Designing a nanobody against a DUF2288 family protein

The target is a DUF2288 family protein from Gammaproteobacteria, possibly a single domain of it: MTDDLSQLIAEEKAKILAQTALIDWPALEKFYAQGKIILVDQSVNLVDVAYHLTLNNDDVIEQLISAELLTREFNPQAKRWHETQQQVWCVVIKPWVLVQATKD

The starting nanobody, numbered sequentially along its chain, is: EVQLQESGGGLVQAGGSLRLSCAASGRSIRAYLMGWFRQAPGKEREFVAEISPKGSSTYYADSVKGRFTISRDNAKNTVYLQMNSLKPEDTAVYYCAARSMTRPEYKYWGQGTQVTVSS

Every structure and binding outcome here is a computer prediction, and none has been measured in the laboratory.

We begin with Tyr32→Arg in the binder's CDR1. The tyrosine lies against the target's Glu62 and hydrogen-bonds to it. Per the model, this change probably impairs recognition of the target. No reliable bound arrangement emerges. Arginine looks like a natural partner for glutamate, but a flexible charged chain may be a poor substitute for a rigid ring. The starting design remains the current lead.

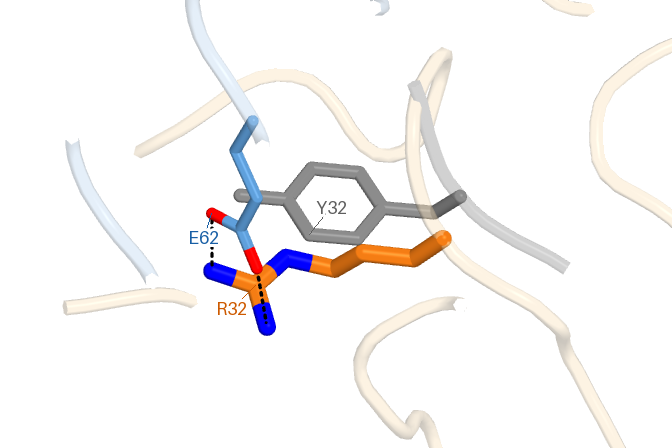
Tyr32→Arg beside the target's Glu62, with the old side chain in gray, the new one in orange and target residues in blue. These views use one predicted model apiece and draw its polar contacts as dashes; a bond that most other predictions lack is treated as absent in the text.

The next step is Gly55→Asp in CDR2, where the glycine only grazes the target's Glu73. If this change is made, the binder is predicted to bind much worse. The model cannot place it with confidence. Aspartate may be repelled by the glutamate, or the loop may need a backbone shape that glycine adopts most easily. We keep the glycine.

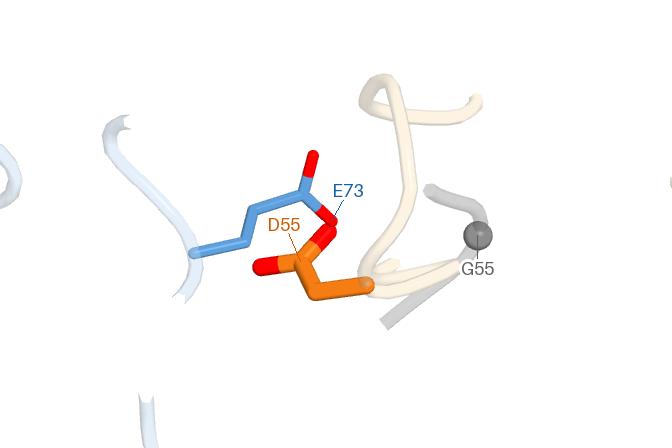
Gly55→Asp near the target's Glu73, with the variant laid onto the earlier design's pose.

Now we pair Arg27→Thr with Tyr32→Arg. Both original CDR1 residues engage the target's Glu62, the arginine through a salt bridge. Were the binder to take on both, the expected result would be a loss of binding. The pose is again uncertain. Since Tyr32→Arg is unfavorable alone, we learn little about the threonine, and neither is kept.

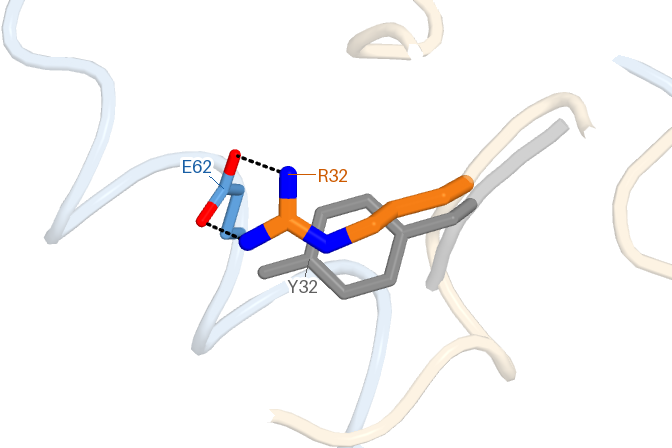
Tyr32→Arg next to the target's Glu62.

This step combines Arg27→Asn and Ser52→Lys. The arginine pairs with the target's Glu62, while the serine, in CDR2, rests on the target's Glu73 and hydrogen-bonds to it. The model flags this pair as probably far looser than the current lead. With no dependable structure, we can only suggest that asparagine gives up a salt bridge and that lysine may be too long for the serine's place. Both are dropped.

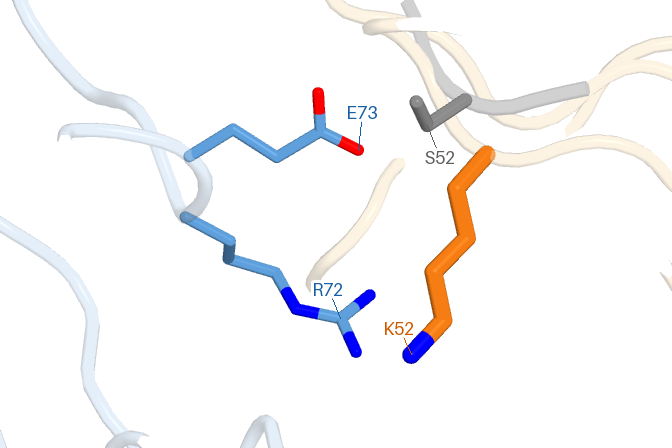
Ser52→Lys with the target's Arg72 and Glu73.

Next come Ser52→Ala and Ser100→Tyr. The first serine hydrogen-bonds to the target's Glu73, and the second, in CDR3, just brushes the target's Glu62. This variant's predicted affinity stays about level with the current lead. Alanine still touches Glu73, without the hydrogen bond. The new tyrosine lies against the target's Asp58 and Glu62, while the binder's Tyr32 loses its bond to Glu62. Added packing may offset the lost bonds, and the lead is unchanged.

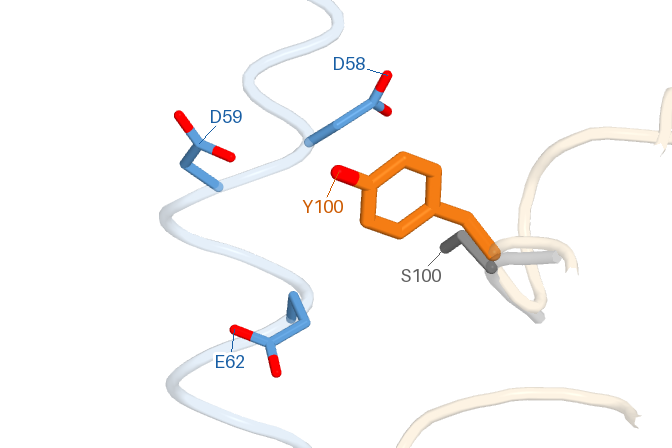
Ser100→Tyr with the target's Asp58, Asp59 and Glu62.

Consider Tyr32→Val, which replaces the ring that contacts and hydrogen-bonds to the target's Glu62. For this variant, the prediction is a large loss of affinity. No convincing complex forms in the model. Valine is short and has no polar group, so it probably supplies neither of the tyrosine's interactions. The tyrosine stays.

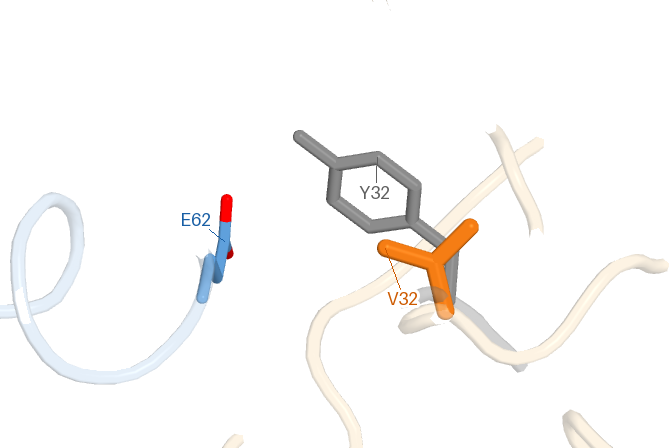
Tyr32→Val beside the target's Glu62.

We turn to Ser52→Gly with Arg103→Ile. The serine bonds to the target's Glu73, and the CDR3 arginine sits at the edge of contact with the target's Asn56 and Asp58. Per the model, the pair probably impairs recognition severely. The binder's position is left unresolved. Glycine may loosen CDR2, and isoleucine removes a positive charge near an aspartate, but we cannot separate the effects. Neither goes forward.

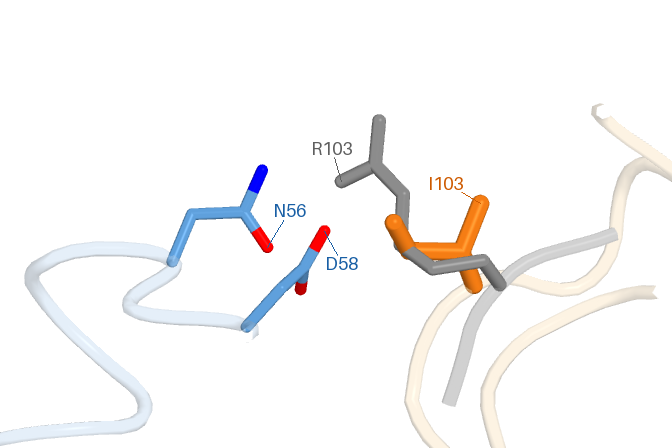
Arg103→Ile near the target's Asn56 and Asp58.

The following step makes Pro53→Leu and Thr102→Ile. The CDR2 proline hardly meets the target's Glu73, and the CDR3 threonine rests on the target's Trp96. If both are made, the binder is expected to bind about equally well. Leucine skims the target's Ile65, and isoleucine reaches the target's Ile61 as well as Trp96. The binder's Arg103, Lys107 and Tyr108 gain polar contacts with the target's Asn56, Asp58 and Glu62, respectively. However, its Ser52 and Lys54 each lose a hydrogen bond to Glu73, and Lys54 stops packing there. Gains in CDR3 seem to cancel losses in CDR2, so the lead stands.

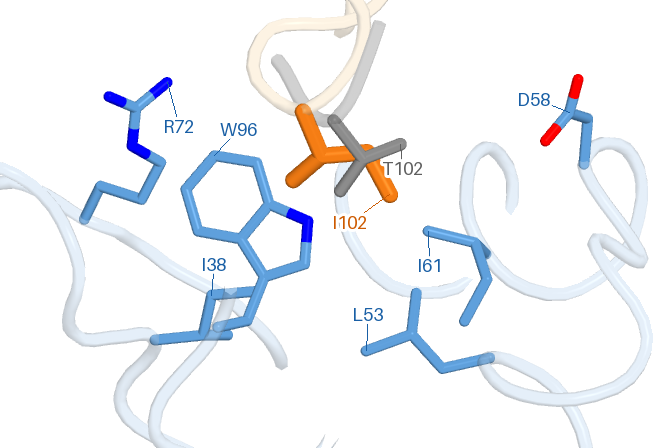
Thr102→Ile with the target's Ile38, Leu53, Asp58, Ile61, Arg72 and Trp96.

Now take Tyr32→Ser and Ser52→Asn, at residues that hydrogen-bond to the target's Glu62 and Glu73, respectively. Were the binder to adopt them, the modelled result would be a large loss of binding. There is no trustworthy pose to inspect. Both replacements can form hydrogen bonds, which suggests that size and geometry matter too, at one site or both. We set them aside.

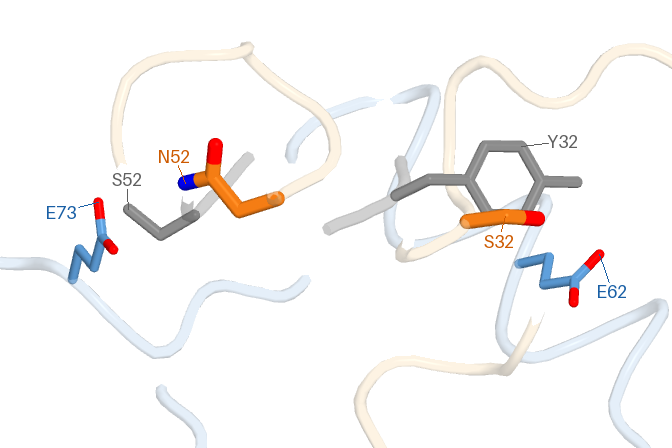
Tyr32→Ser and Ser52→Asn with the target's Glu62 and Glu73.

Next are Ser57→Tyr and Thr102→Val. The CDR2 serine has only slight contact with the target's Glu73, and the threonine sits on the target's Trp96. The model flags this pair as probably tighter than the current lead. Tyrosine now packs against Glu73, and valine meets the target's Leu53, Ile61 and Trp96. Valine is shaped like threonine, with a methyl in place of the hydroxyl, which plausibly suits this hydrophobic patch. Either change could be responsible, and both enter the new lead.

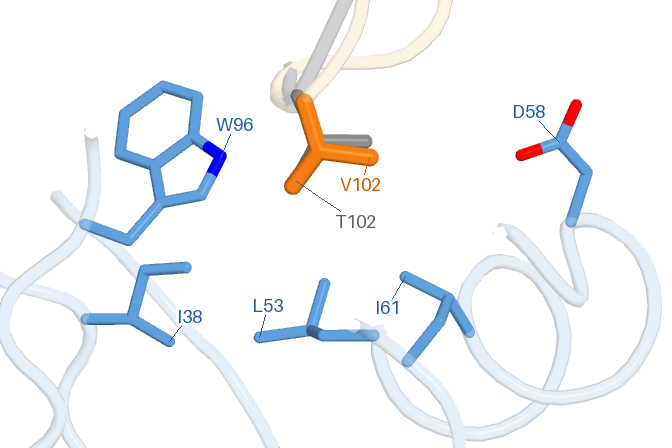
Thr102→Val with the target's Ile38, Leu53, Asp58, Ile61 and Trp96.

On that lead we try Ser52→Leu and Ser100→Gly. One serine hydrogen-bonds to the target's Glu73, and the other lightly touches the target's Glu62. The variant's predicted affinity sinks below the current lead. Leucine lies against the target's Arg72 and Glu73 without the hydrogen bond, and glycine makes no lasting contact. The binder's Arg30 and Arg103 gain packing on the target's Ser66 and Asp58, but its Met101 loses packing on the target's Leu70 and Thr71. That poorer fit of the methionine may contribute, and we keep both serines.

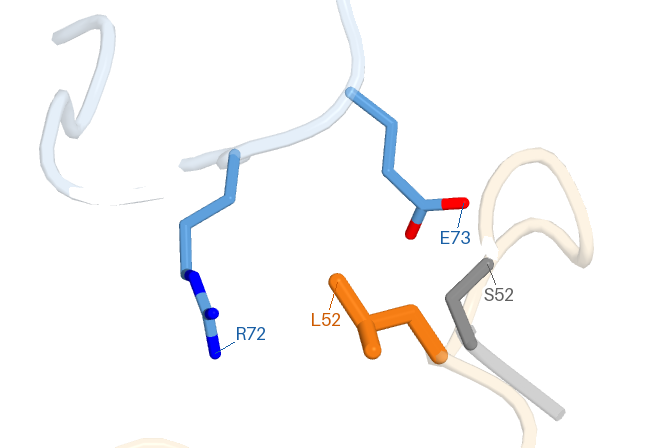
Ser52→Leu with the target's Arg72 and Glu73.

This step brings in Ala31→Trp and Val102→Phe. The CDR1 alanine nestles against the target's Ile65 and Ser66, and the valine against the target's Leu53, Ile61 and Trp96. The prediction is a steep drop in affinity. The model finds no secure placement. Both sites already fit small side chains, so one or both rings probably crowd the interface. Neither is retained.

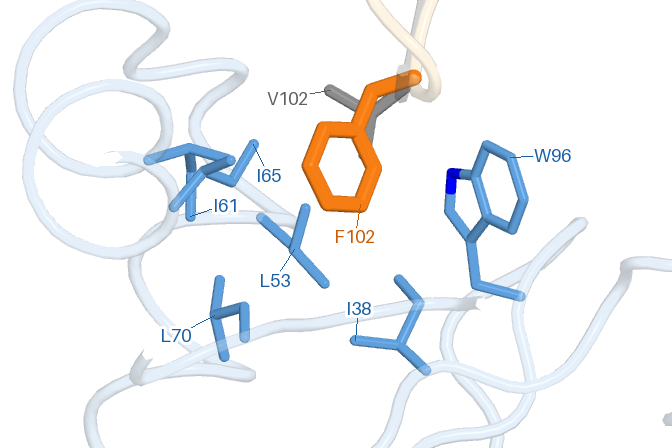
Val102→Phe with the target's Ile38, Leu53, Ile61, Ile65, Leu70 and Trp96.

Here is Ala31→Ser alone, at that same contact with the target's Ile65 and Ser66. Per the model, it probably weakens recognition. The serine still touches Ile65, and both it and the binder's Ser100 hydrogen-bond to the target's Glu62, while the binder's Tyr32 loses its bond there. The new donors may displace a better partner, or a hydroxyl may sit poorly beside isoleucine. The alanine stays.

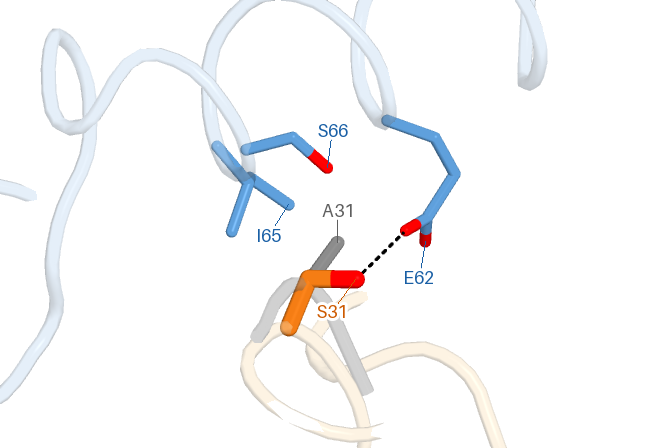
Ala31→Ser with the target's Glu62, Ile65 and Ser66.

We now try Tyr32→Gln, where the tyrosine offers the target's Glu62 both packing and a hydrogen bond. If this change is made, the binder is predicted to bind worse. Glutamine keeps a hydrogen bond but loses the packing. Together with the other replacements here, this suggests that the ring itself matters. The lead keeps its tyrosine.

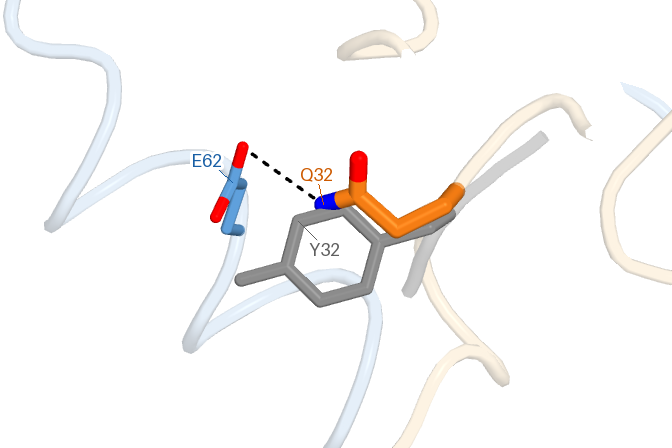
Tyr32→Gln beside the target's Glu62.

Next we make Lys54→Tyr and Ser100→Val. The CDR2 lysine lies against the target's Glu73 and forms hydrogen bonds with it that involve the backbone of each residue. The serine is only marginally in contact with the target's Glu62. Were the binder to take on both, we would expect from the model a large loss of binding. No firm pose is found. Tyrosine may disturb the loop around Glu73, or branched valine may distort CDR3. Both are discarded.

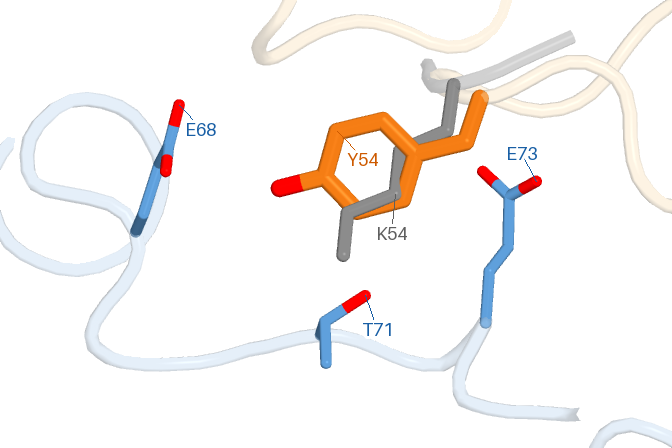
Lys54→Tyr with the target's Glu68, Thr71 and Glu73.

Another step pairs Arg27→Lys with Ser56→Thr. In the current lead, the arginine only grazes the target's Glu62, while the CDR2 serine packs on the target's Glu73 and hydrogen-bonds to it through backbone and side chain. The model flags this pair as probably tighter than the current lead. Lysine restores a salt bridge to Glu62, and threonine preserves all of the serine's contacts. The bridge may help, as may a branched side chain that steadies the loop, though neither is tested alone. Both join the lead.

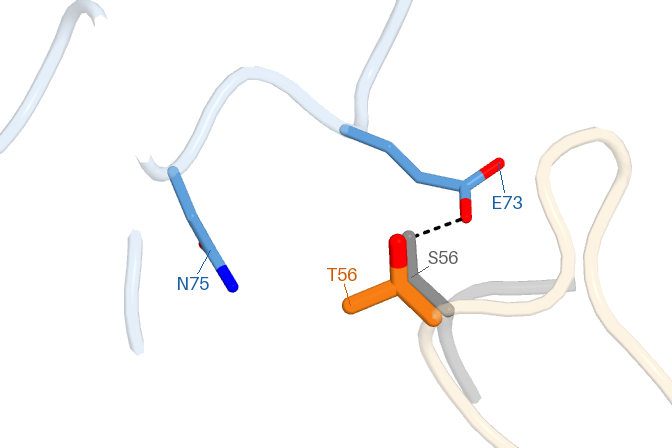
Ser56→Thr with the target's Glu73 and Asn75.

Now consider Pro53→Val, where the proline has only a glancing contact with the target's Glu73. The variant's predicted affinity rises above the current lead. Valine's backbone hydrogen-bonds to Glu73. Proline has no backbone NH to donate, so supplying one is a likely explanation. Leucine, tried earlier alongside another change, did not form this bond, so the side chain or its surroundings presumably matter too. The valine is carried forward.

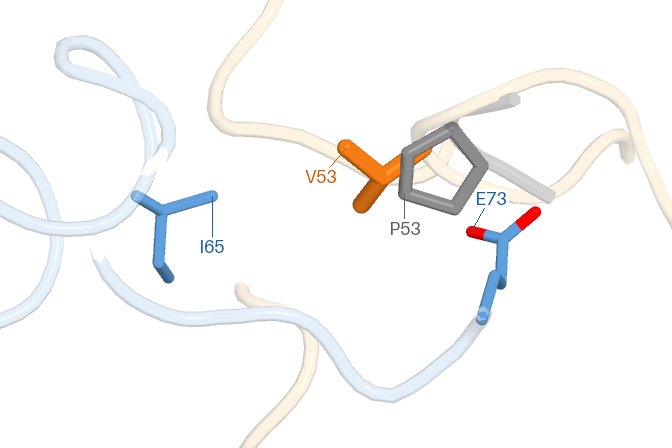
Pro53→Val with the target's Ile65 and Glu73.

The best design therefore carries Arg27→Lys, Pro53→Val, Ser56→Thr, Ser57→Tyr and Thr102→Val. It is predicted to bind far better than the start, with a confidently modelled interface, and its sequence is: EVQLQESGGGLVQAGGSLRLSCAASGKSIRAYLMGWFRQAPGKEREFVAEISVKGTYTYYADSVKGRFTISRDNAKNTVYLQMNSLKPEDTAVYYCAARSMVRPEYKYWGQGTQVTVSS

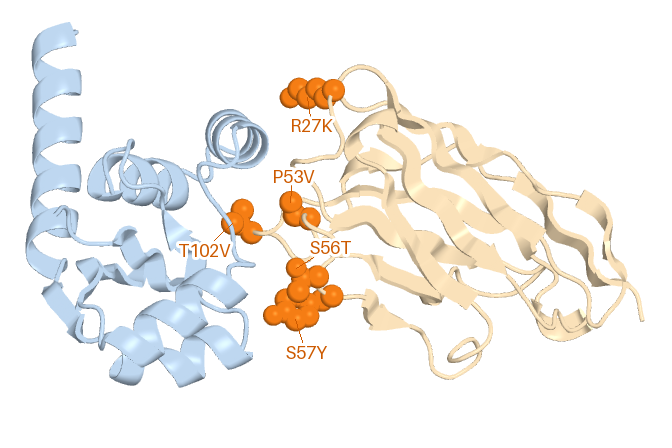
The whole final complex, with the target in pale blue, the binder in pale orange and the side chains that differ from the start as orange spheres.

So what does this target want? Around its Glu73, the predictions favor a CDR2 rich in hydrogen-bond donors: hydroxyls from Ser52 and Thr56, and backbone groups from Val53, Lys54 and Thr56, with Tyr57 packing alongside. At the target's Glu62, they favor the ring and hydroxyl of the binder's Tyr32 and a positive charge from Lys27, with a small nonpolar Ala31 next to the target's Ile65.

In CDR3, the favored designs all keep Met101, which is never varied. It lies against the target's Ile38, Ile65, Leu70, Thr71 and Arg72, and its backbone bonds to Arg72. Beside it, a compact hydrophobic Val102 fits the target's Leu53, Ile61 and Trp96, while the binder's Arg103 hydrogen-bonds to the target's Asn56 and pairs with its Asp58.

The predictions argue against replacing the binder's Tyr32, putting aspartate at 55 or putting serine at 31. Less certainly, because these changes come in pairs, they discourage large rings at 31, 54 and 102, and larger side chains at 52. Overall, they favor changes that add contact while preserving the hydrogen bonds to the target's two key glutamates.